# Antibody recognition of a DUF3791 domain

The target is a DUF3791 domain-containing protein from Bacteroidales.

Target sequence: MSRDNDISYFVSFCIEQYKKAKGMDGAETASLFFSSGVASYLADNFDVLHTQSRQWLIEEIEAKIEGRESR

Starting antibody Fv (heavy chain H: and light chain L:, each numbered sequentially): VH: EVQLVESGGGLVQPGGSLRLSCAASGFSISDYAIHWVRQAPGKGLEWVASIVPLIVYSSYADSVKGRFTISADTSKNTAYLQMNSLRAEDTAVYYCARGRGSDRGGPLGIYFQYWGQGTLVTVSS VL: DIQMTQSPSSLSASVGDRVTITCRASQSISNYLAWYQQKPGKAPKLLIYSASRLQSGVPSRFSGSRSGTDFTLTISSLQPEDFATYYCQQLGGAPLTFGQGTKVEIK

The predicted pose of the binder on its target:
Amino acid sequence: MSRDNDISYFVSFCIEQYKKAKGMDGAETASLFFSSGVASYLADNFDVLHTQSRQWLIEEIEAKIEGRESR
Amino acid sequence: EVQLVESGGGLVQPGGSLRLSCAASGFSISDYAIHWVRQAPGKGLEWVASIVPLIVYSSYADSVKGRFTISADTSKNTAYLQMNSLRAEDTAVYYCARGRGSDRGGPLGIYFQYWGQGTLVTVSS
Amino acid sequence: DIQMTQSPSSLSASVGDRVTITCRASQSISNYLAWYQQKPGKAPKLLIYSASRLQSGVPSRFSGSRSGTDFTLTISSLQPEDFATYYCQQLGGAPLTFGQGTKVEIK
Repeated sequence: MSRDNDISYFVSFCIEQYKKAKGMDGAETASLFFSSGVASYLADNFDVLHTQSRQWLIEEIEAKIEGRESR
Repeated sequence: EVQLVESGGGLVQPGGSLRLSCAASGFSISDYAIHWVRQAPGKGLEWVASIVPLIVYSSYADSVKGRFTISADTSKNTAYLQMNSLRAEDTAVYYCARGRGSDRGGPLGIYFQYWGQGTLVTVSS
Repeated sequence: DIQMTQSPSSLSASVGDRVTITCRASQSISNYLAWYQQKPGKAPKLLIYSASRLQSGVPSRFSGSRSGTDFTLTISSLQPEDFATYYCQQLGGAPLTFGQGTKVEIK
């Protein structure tokens, strides 16, 4: 599987996990990820983020949407 | 208590195959990346492969691509390294490792906090 | 691939000495660097993560620092139990590469 495919799968995984955690609609969640810059953040940082836990990723995404710095 | 225990090392002829196991306890491997790192006798550390079961992702060092396969069986809480077409330069102690737990303040789970004791693989005629 | 050039390959020191070990990354890795200690016959032990953060249970005489792509592990006052081999590892991208190691020996 190519690197671009791996990154795309990871971003989609994060969208699904955030959608489920927040009880949101899929299209709404995807739109939020792109408008907030979170999708780009996840893609650009795949190499260090892809090994993190589900809960850590949800909290990190939440922080990025709200404009808080990563911890 | 987080523990990792490798097994399956031994003596094998060049061209042979061997499967290493990394039995995990104290955590679910479905939630964490598992890494294999090897060390040839008297030499340094070399990353071999990683698996991230959460996102169905694995990666390999160039020196082992096409010959080694990393996998996980979450029902047994065990990761595996299937080693095929073994060569003399694959002789090493093989360690498995897991990252630090999730904490605030960056992606701290990338750093290898937990290591097994290692299992020796010797590839020799 | 990101290469980690570690120096020196070995050094001799006395108890009480200040010891400095360096790693240079071939490209930016941000602060995604770890330092490990390894004693003969044992698995590596994480000392420093995120370039400068001390792992729980590691003595405060160990410290790490970063300047650009240059990383330093310092032992402020070497103790008998610190004679070991030290490795840096970059975690910024696969392949996850280690420095070649620095063996710290008794003078």

All structures and binding effects here are computed rather than measured, so they may be mistaken.

## The CDR-H2 patch

The first candidate carries two mutations, V to T at position H:52 and Y to I at position H:57. H:V52 rests against the target's H50 and T51, while H:Y57 lies across D6, F46 and H50. Together the mutations are expected to help, and the candidate becomes the parent, the design on which further mutations are made. H:I57 keeps the tyrosine's partners, H:T52 retains only H50, and nearby H:I55 loses target F10. A compact aliphatic group may fit this patch more easily than a ring, but neither mutation can be credited separately.

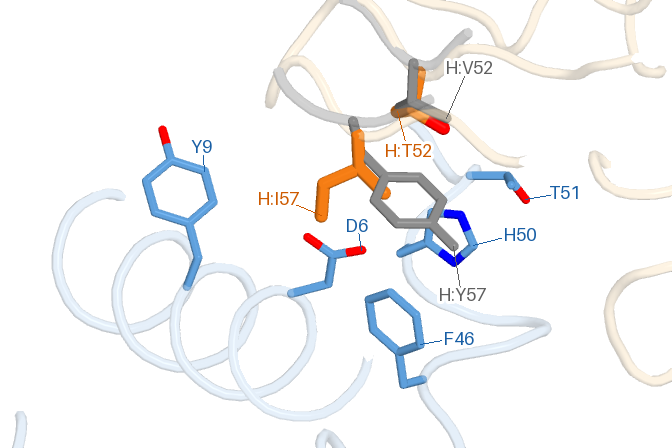
Y to I at H:57 and V to T at H:52 near target D6, Y9, F46, H50 and T51, with old side chains gray, new ones orange and target residues blue. Dashes in these pictures mark polar contacts in a single prediction; the description keeps to bonds found in a majority of the models.

The next candidate combines L to N at position H:54 with G to L at position L:92. H:L54 sits against target F13 and R54, and L:G92 grazes D47 and V48. The pair is predicted to be severely damaging, and the complex can no longer be modelled reliably. A polar amide may be a poor partner for F13, or the added leucine may crowd the interface.

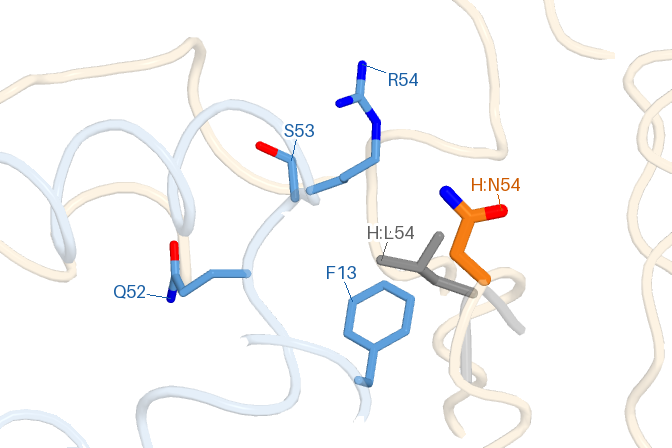
L to N at H:54, beside target F13, Q52, S53 and R54.

## CDR-H3 and the neighbouring CDR-L1

G to E at position H:101 alters a CDR-H3 residue with no lasting hold on the target. This candidate comes out ahead in the prediction and takes over as parent. The glutamate makes no consistent target contact either, so the contacts leave the gain unexplained. Replacing a flexible glycine might steady the loop.

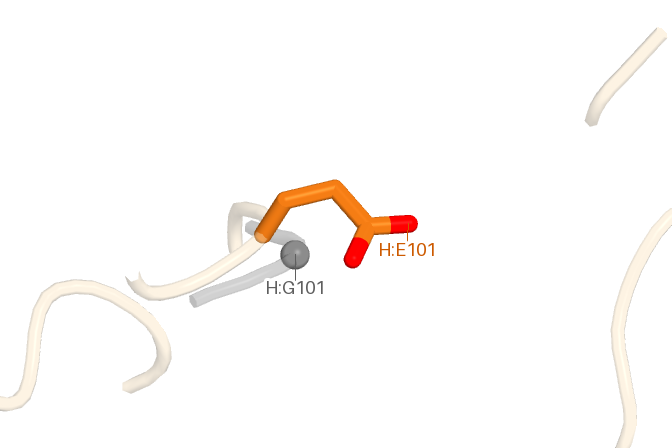
G to E at H:101, with no target residue near enough to be drawn.

In this parent, H:S102 hydrogen-bonds to target Q52 and leans on W56. With S to T at position H:102, the modelled interaction gets weaker, and the serine stays. Threonine still reaches W56 but loses the hydrogen bond. Although both residues carry a hydroxyl, the extra methyl may keep it from pointing toward Q52.

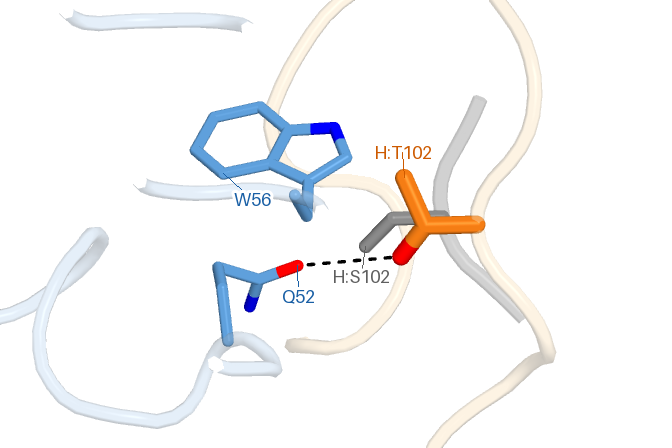
S to T at H:102, with target Q52 and W56.

Another candidate pairs S to K at position H:102 with I to V at position H:110. Besides the serine's contacts with Q52 and W56, this involves the isoleucine's contact with target V48. The combination is expected to hurt badly, and it yields no dependable binding geometry. A long, charged lysine plausibly misfits a site where even threonine is unfavorable, though the shorter valine could contribute too.

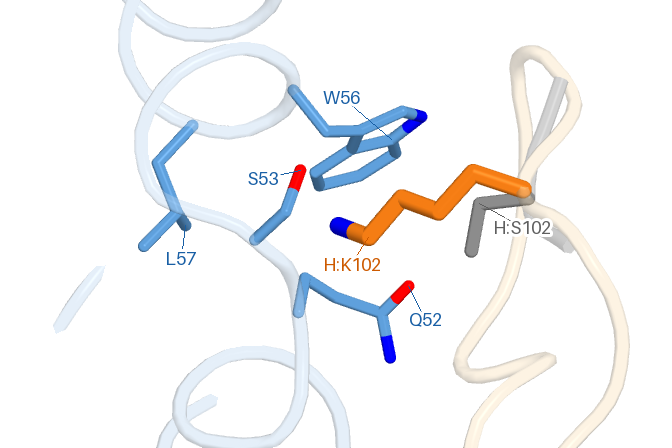
S to K at H:102, laid onto the parent's pose near target Q52, S53, W56 and L57.

On the light chain, L:Y32 covers target V48 from CDR-L1. Y to R at position L:32 is predicted to weaken binding sharply and is not kept. Arginine still touches V48, while across the interface H:I55 loses target H50. An aromatic ring is probably a better cover for a hydrophobic valine than a flexible side chain whose charged tip prefers water.

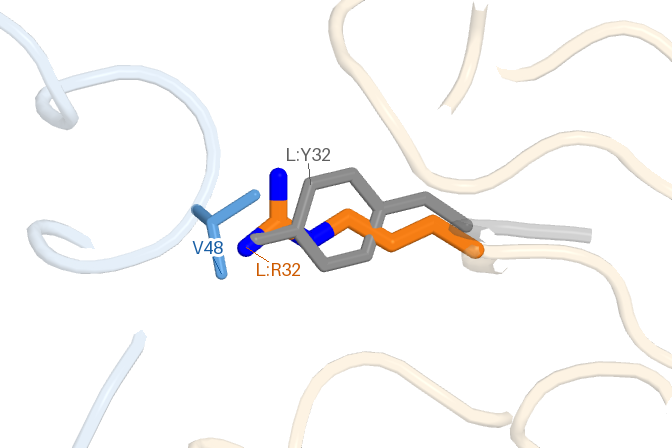
Y to R at L:32, next to target V48.

G to N at position H:99 adds a side chain where the parent makes no regular contact with the target. The candidate falls behind in the prediction. Asparagine forms a hydrogen bond to target T51, but the pose shifts. H:Y32 now meets S53, H:T52 hydrogen-bonds to H50, and H:I55 trades H50 for F10. Meanwhile H:D103 loses its backbone hydrogen bond to W56, and H:P107 leaves V48. The new bonds apparently do not repay the disturbance to CDR-H3.

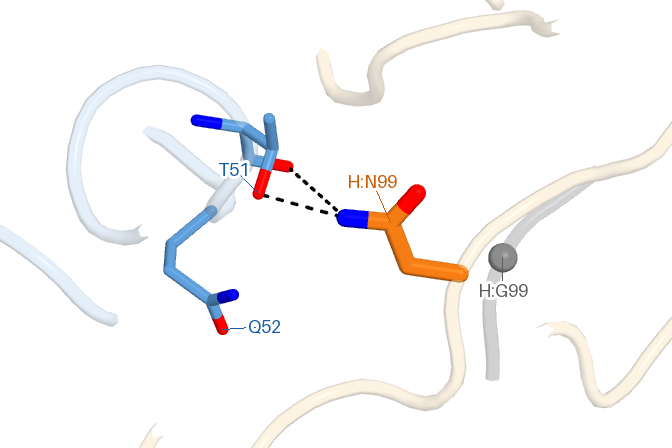
G to N at H:99, with target T51 and Q52.

H:P107 nestles among target V48, L49, Q52 and W56. P to R at position H:107 is predicted to be highly damaging, leaving the placement of the antibody uncertain. Proline both restricts the backbone and offers a compact nonpolar ring. Arginine does neither, which probably makes it unsuitable for this largely hydrophobic niche.

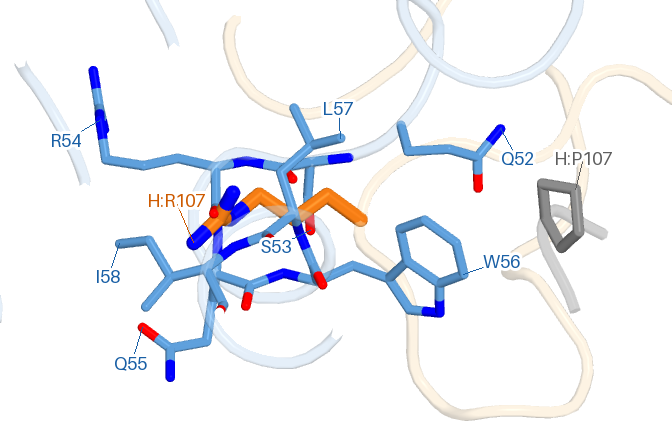
P to R at H:107, superimposed on the parent's pose by target Q52, S53, R54, Q55, W56, L57 and I58.

Two residues along, H:G109 hydrogen-bonds to target Q52 through its backbone. After G to Y at position H:109, the modelled interaction is much weaker, so the parent keeps its glycine. Tyrosine spreads over T51, Q52 and S53, but the backbone bond is gone. The absence of a side chain likely lets the main chain approach Q52, and added surface contact seems a poor substitute.

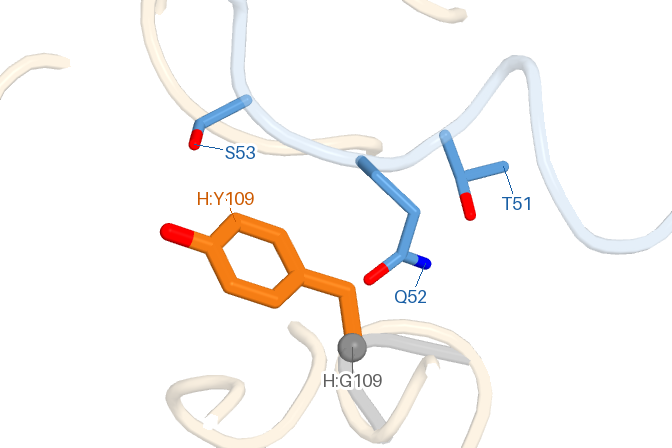
Target T51, Q52 and S53 around G to Y at H:109.

## CDR-H2 and CDR-L3

L to R at position H:54 changes, on its own, the leucine that lies against target F13 and R54. This mutation is expected to hurt substantially and is dropped. The arginine touches both residues but brings its positive charge close to that of target R54, and H:I55 loses H50. Repulsion, together with the loss of a fully nonpolar partner for F13, is the likely cause.

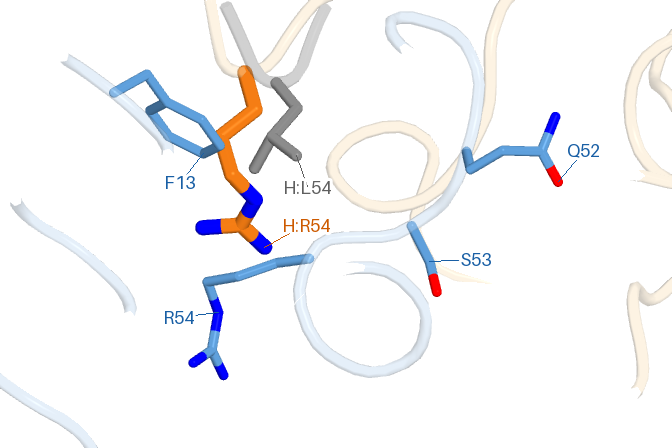
L to R at H:54, facing target F13, Q52, S53 and R54.

In CDR-L3, L:A94 has no persistent contact with the target. A to F at position L:94 is predicted to strengthen binding, and this candidate becomes the parent. The phenylalanine lies against target D47 and H50, and its backbone hydrogen-bonds to D47. The ring appears to fill space that alanine cannot reach, extending the interface while the existing contacts stay in place.

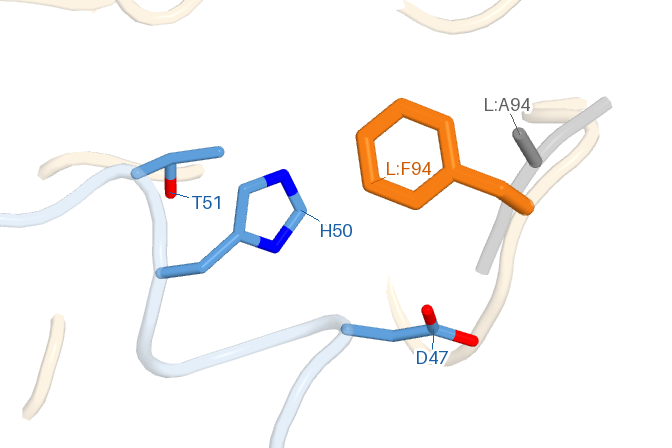
A to F at L:94, alongside target D47, H50 and T51.

## The CDR-H3 tip and surrounding loops

R to P at position H:104 comes together with G to K at position H:106. In the parent, H:R104 only brushes target E59, and H:G106 lightly meets W56. The candidate comes out far behind in the prediction. The proline has no stable partner, while the lysine forms a salt bridge with E59. H:P107 gains contact and a backbone hydrogen bond with S53, and H:L108 reaches W56. However, H:S102 loses both Q52 and W56, and H:D103 loses its bond to W56. The loop seems to rearrange at a cost greater than the salt bridge returns.

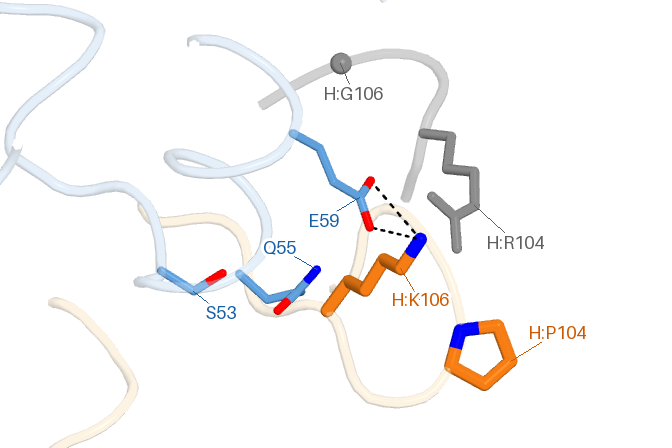
G to K at H:106 and R to P at H:104 near target S53, Q55 and E59, with the parent laid onto the new pose.

G to K at position H:106, the glycine skimming target W56, is also tried with S to I at position H:28, a CDR-H1 residue that does not engage the target. This pairing is predicted to weaken binding, and neither mutation is retained. H:I28 finds no steady partner. The lysine touches W56 and again bridges to E59, and H:P107 again bonds to S53. H:S102 loses both its contacts, and H:I55 loses H50. The recurring pattern suggests that lysine reshapes the loop, although it is never tested alone.

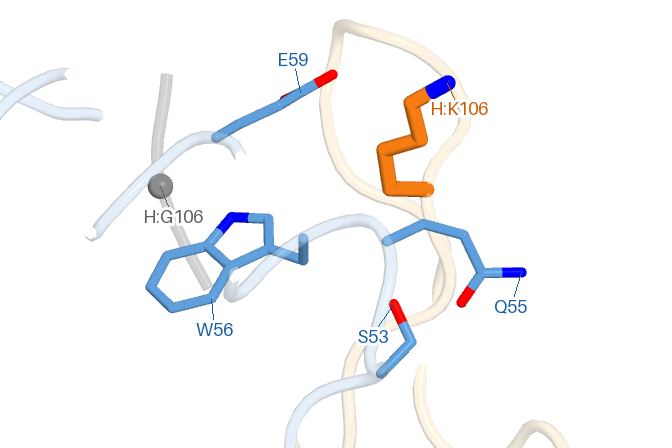
G to K at H:106 with target S53, Q55, W56 and E59, the parent being overlaid on the new pose.

In CDR-H2, L to I at position H:54 swaps the residue touching target F13 and R54 for its isomer. The mutation is predicted to be tolerated, with essentially no change, and the parent keeps leucine. Isoleucine holds F13 but no longer reaches R54. Set beside the asparagine and arginine candidates, this suggests that nonpolar contact with F13 matters more than the exact branching.

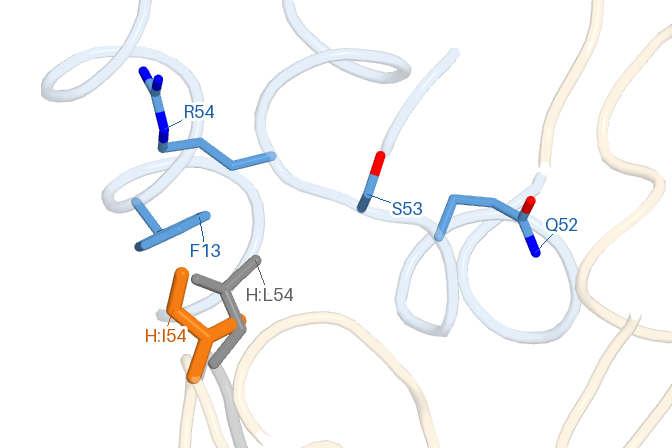
L to I at H:54, shown with target F13, Q52, S53 and R54.

H:L108 makes only glancing contact with target Q52. L to P at position H:108 is expected to hurt greatly and is set aside. The proline meets W56, H:T52 gains a hydrogen bond to the backbone of target H50, and L:F94 reaches T51. Yet H:S102 and H:D103 lose their hold on Q52 and W56. A second proline directly after H:P107 probably forces the loop into a less suitable shape.

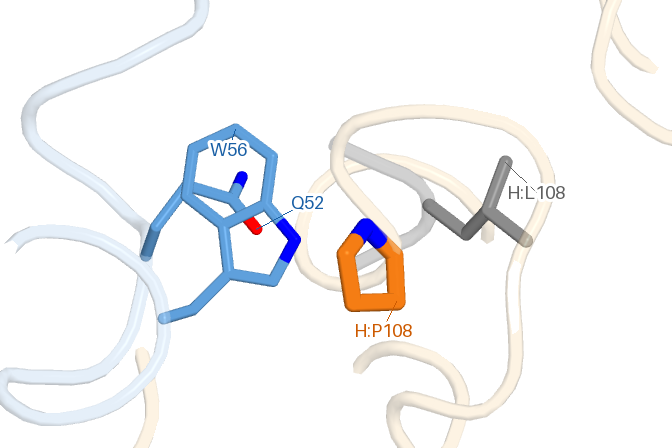
L to P at H:108, near target Q52 and W56.

V to G at position H:56 and G to Q at position H:99 change two residues that both lack regular target contacts. The modelled interaction gets weaker, and the parent stands. H:G56 remains unengaged, while glutamine touches and hydrogen-bonds to target T51. H:R104 gains E59 and H:L108 gains V48 and L49, but H:P107 comes away from V48, Q52 and W56. As with asparagine, a side chain at H:99 may displace CDR-H3, though the mutation at H:56 could share the blame.

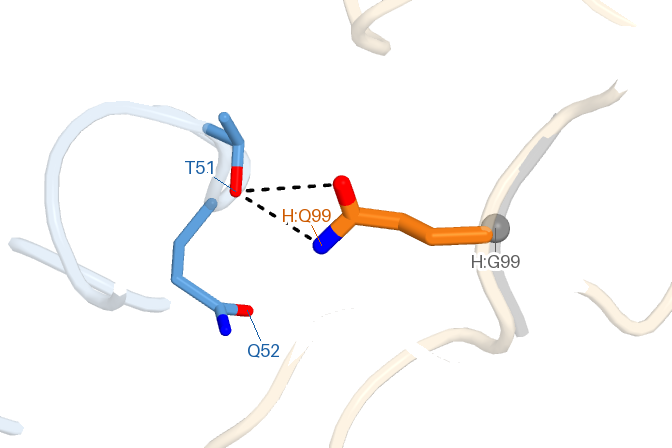
G to Q at H:99, beside target T51 and Q52.

## The assembled interface

The best design overall carries V to T at H:52, Y to I at H:57, G to E at H:101 and A to F at L:94. It comes out far ahead of the starting antibody in the prediction, and its interface is modelled with confidence.

Final sequence: VH: EVQLVESGGGLVQPGGSLRLSCAASGFSISDYAIHWVRQAPGKGLEWVASITPLIVISSYADSVKGRFTISADTSKNTAYLQMNSLRAEDTAVYYCARGRESDRGGPLGIYFQYWGQGTLVTVSS VL: DIQMTQSPSSLSASVGDRVTITCRASQSISNYLAWYQQKPGKAPKLLIYSASRLQSGVPSRFSGSRSGTDFTLTISSLQPEDFATYYCQQLGGFPLTFGQGTKVEIK

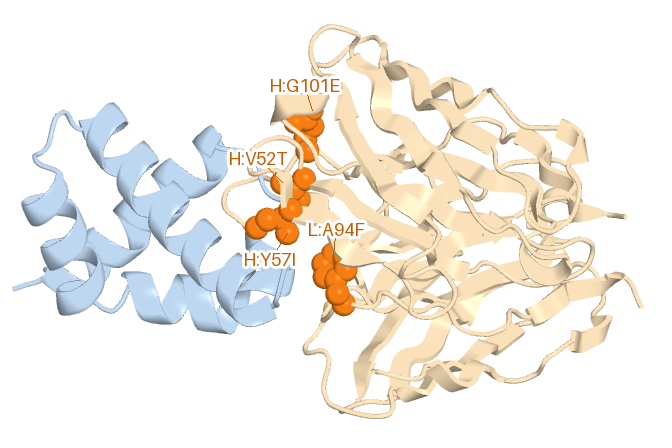
The whole final complex, with the target pale blue, the antibody pale orange and side chains that differ from the start as orange spheres.

The predictions favor nonpolar side chains along the target's helical surface. F13 suits leucine or isoleucine at H:54. H:I55 covers Y9, F13 and H50, and H:I57, adopted jointly with H:T52, covers D6, Y9, F46 and H50. An aromatic ring at L:94 extends the interface over D47 and H50, while L:Y32, H:P107 and H:I110 surround V48.

Around target Q52 and W56, the predictions favor preserving the shape of CDR-H3. That means a small hydroxyl at H:102, the backbone hydrogen bonds of H:D103 and H:G109, proline at H:107, and glycine at H:99, H:106 and H:109. Glutamate at H:101 is favored for reasons the contacts do not reveal.

The models argue against positive charge facing target R54, arginine in place of the rings next to V48, and proline at H:108. They also discourage reaching for a hydrogen bond to T51 or a salt bridge to E59 when doing so loosens the existing grip on V48, Q52 and W56.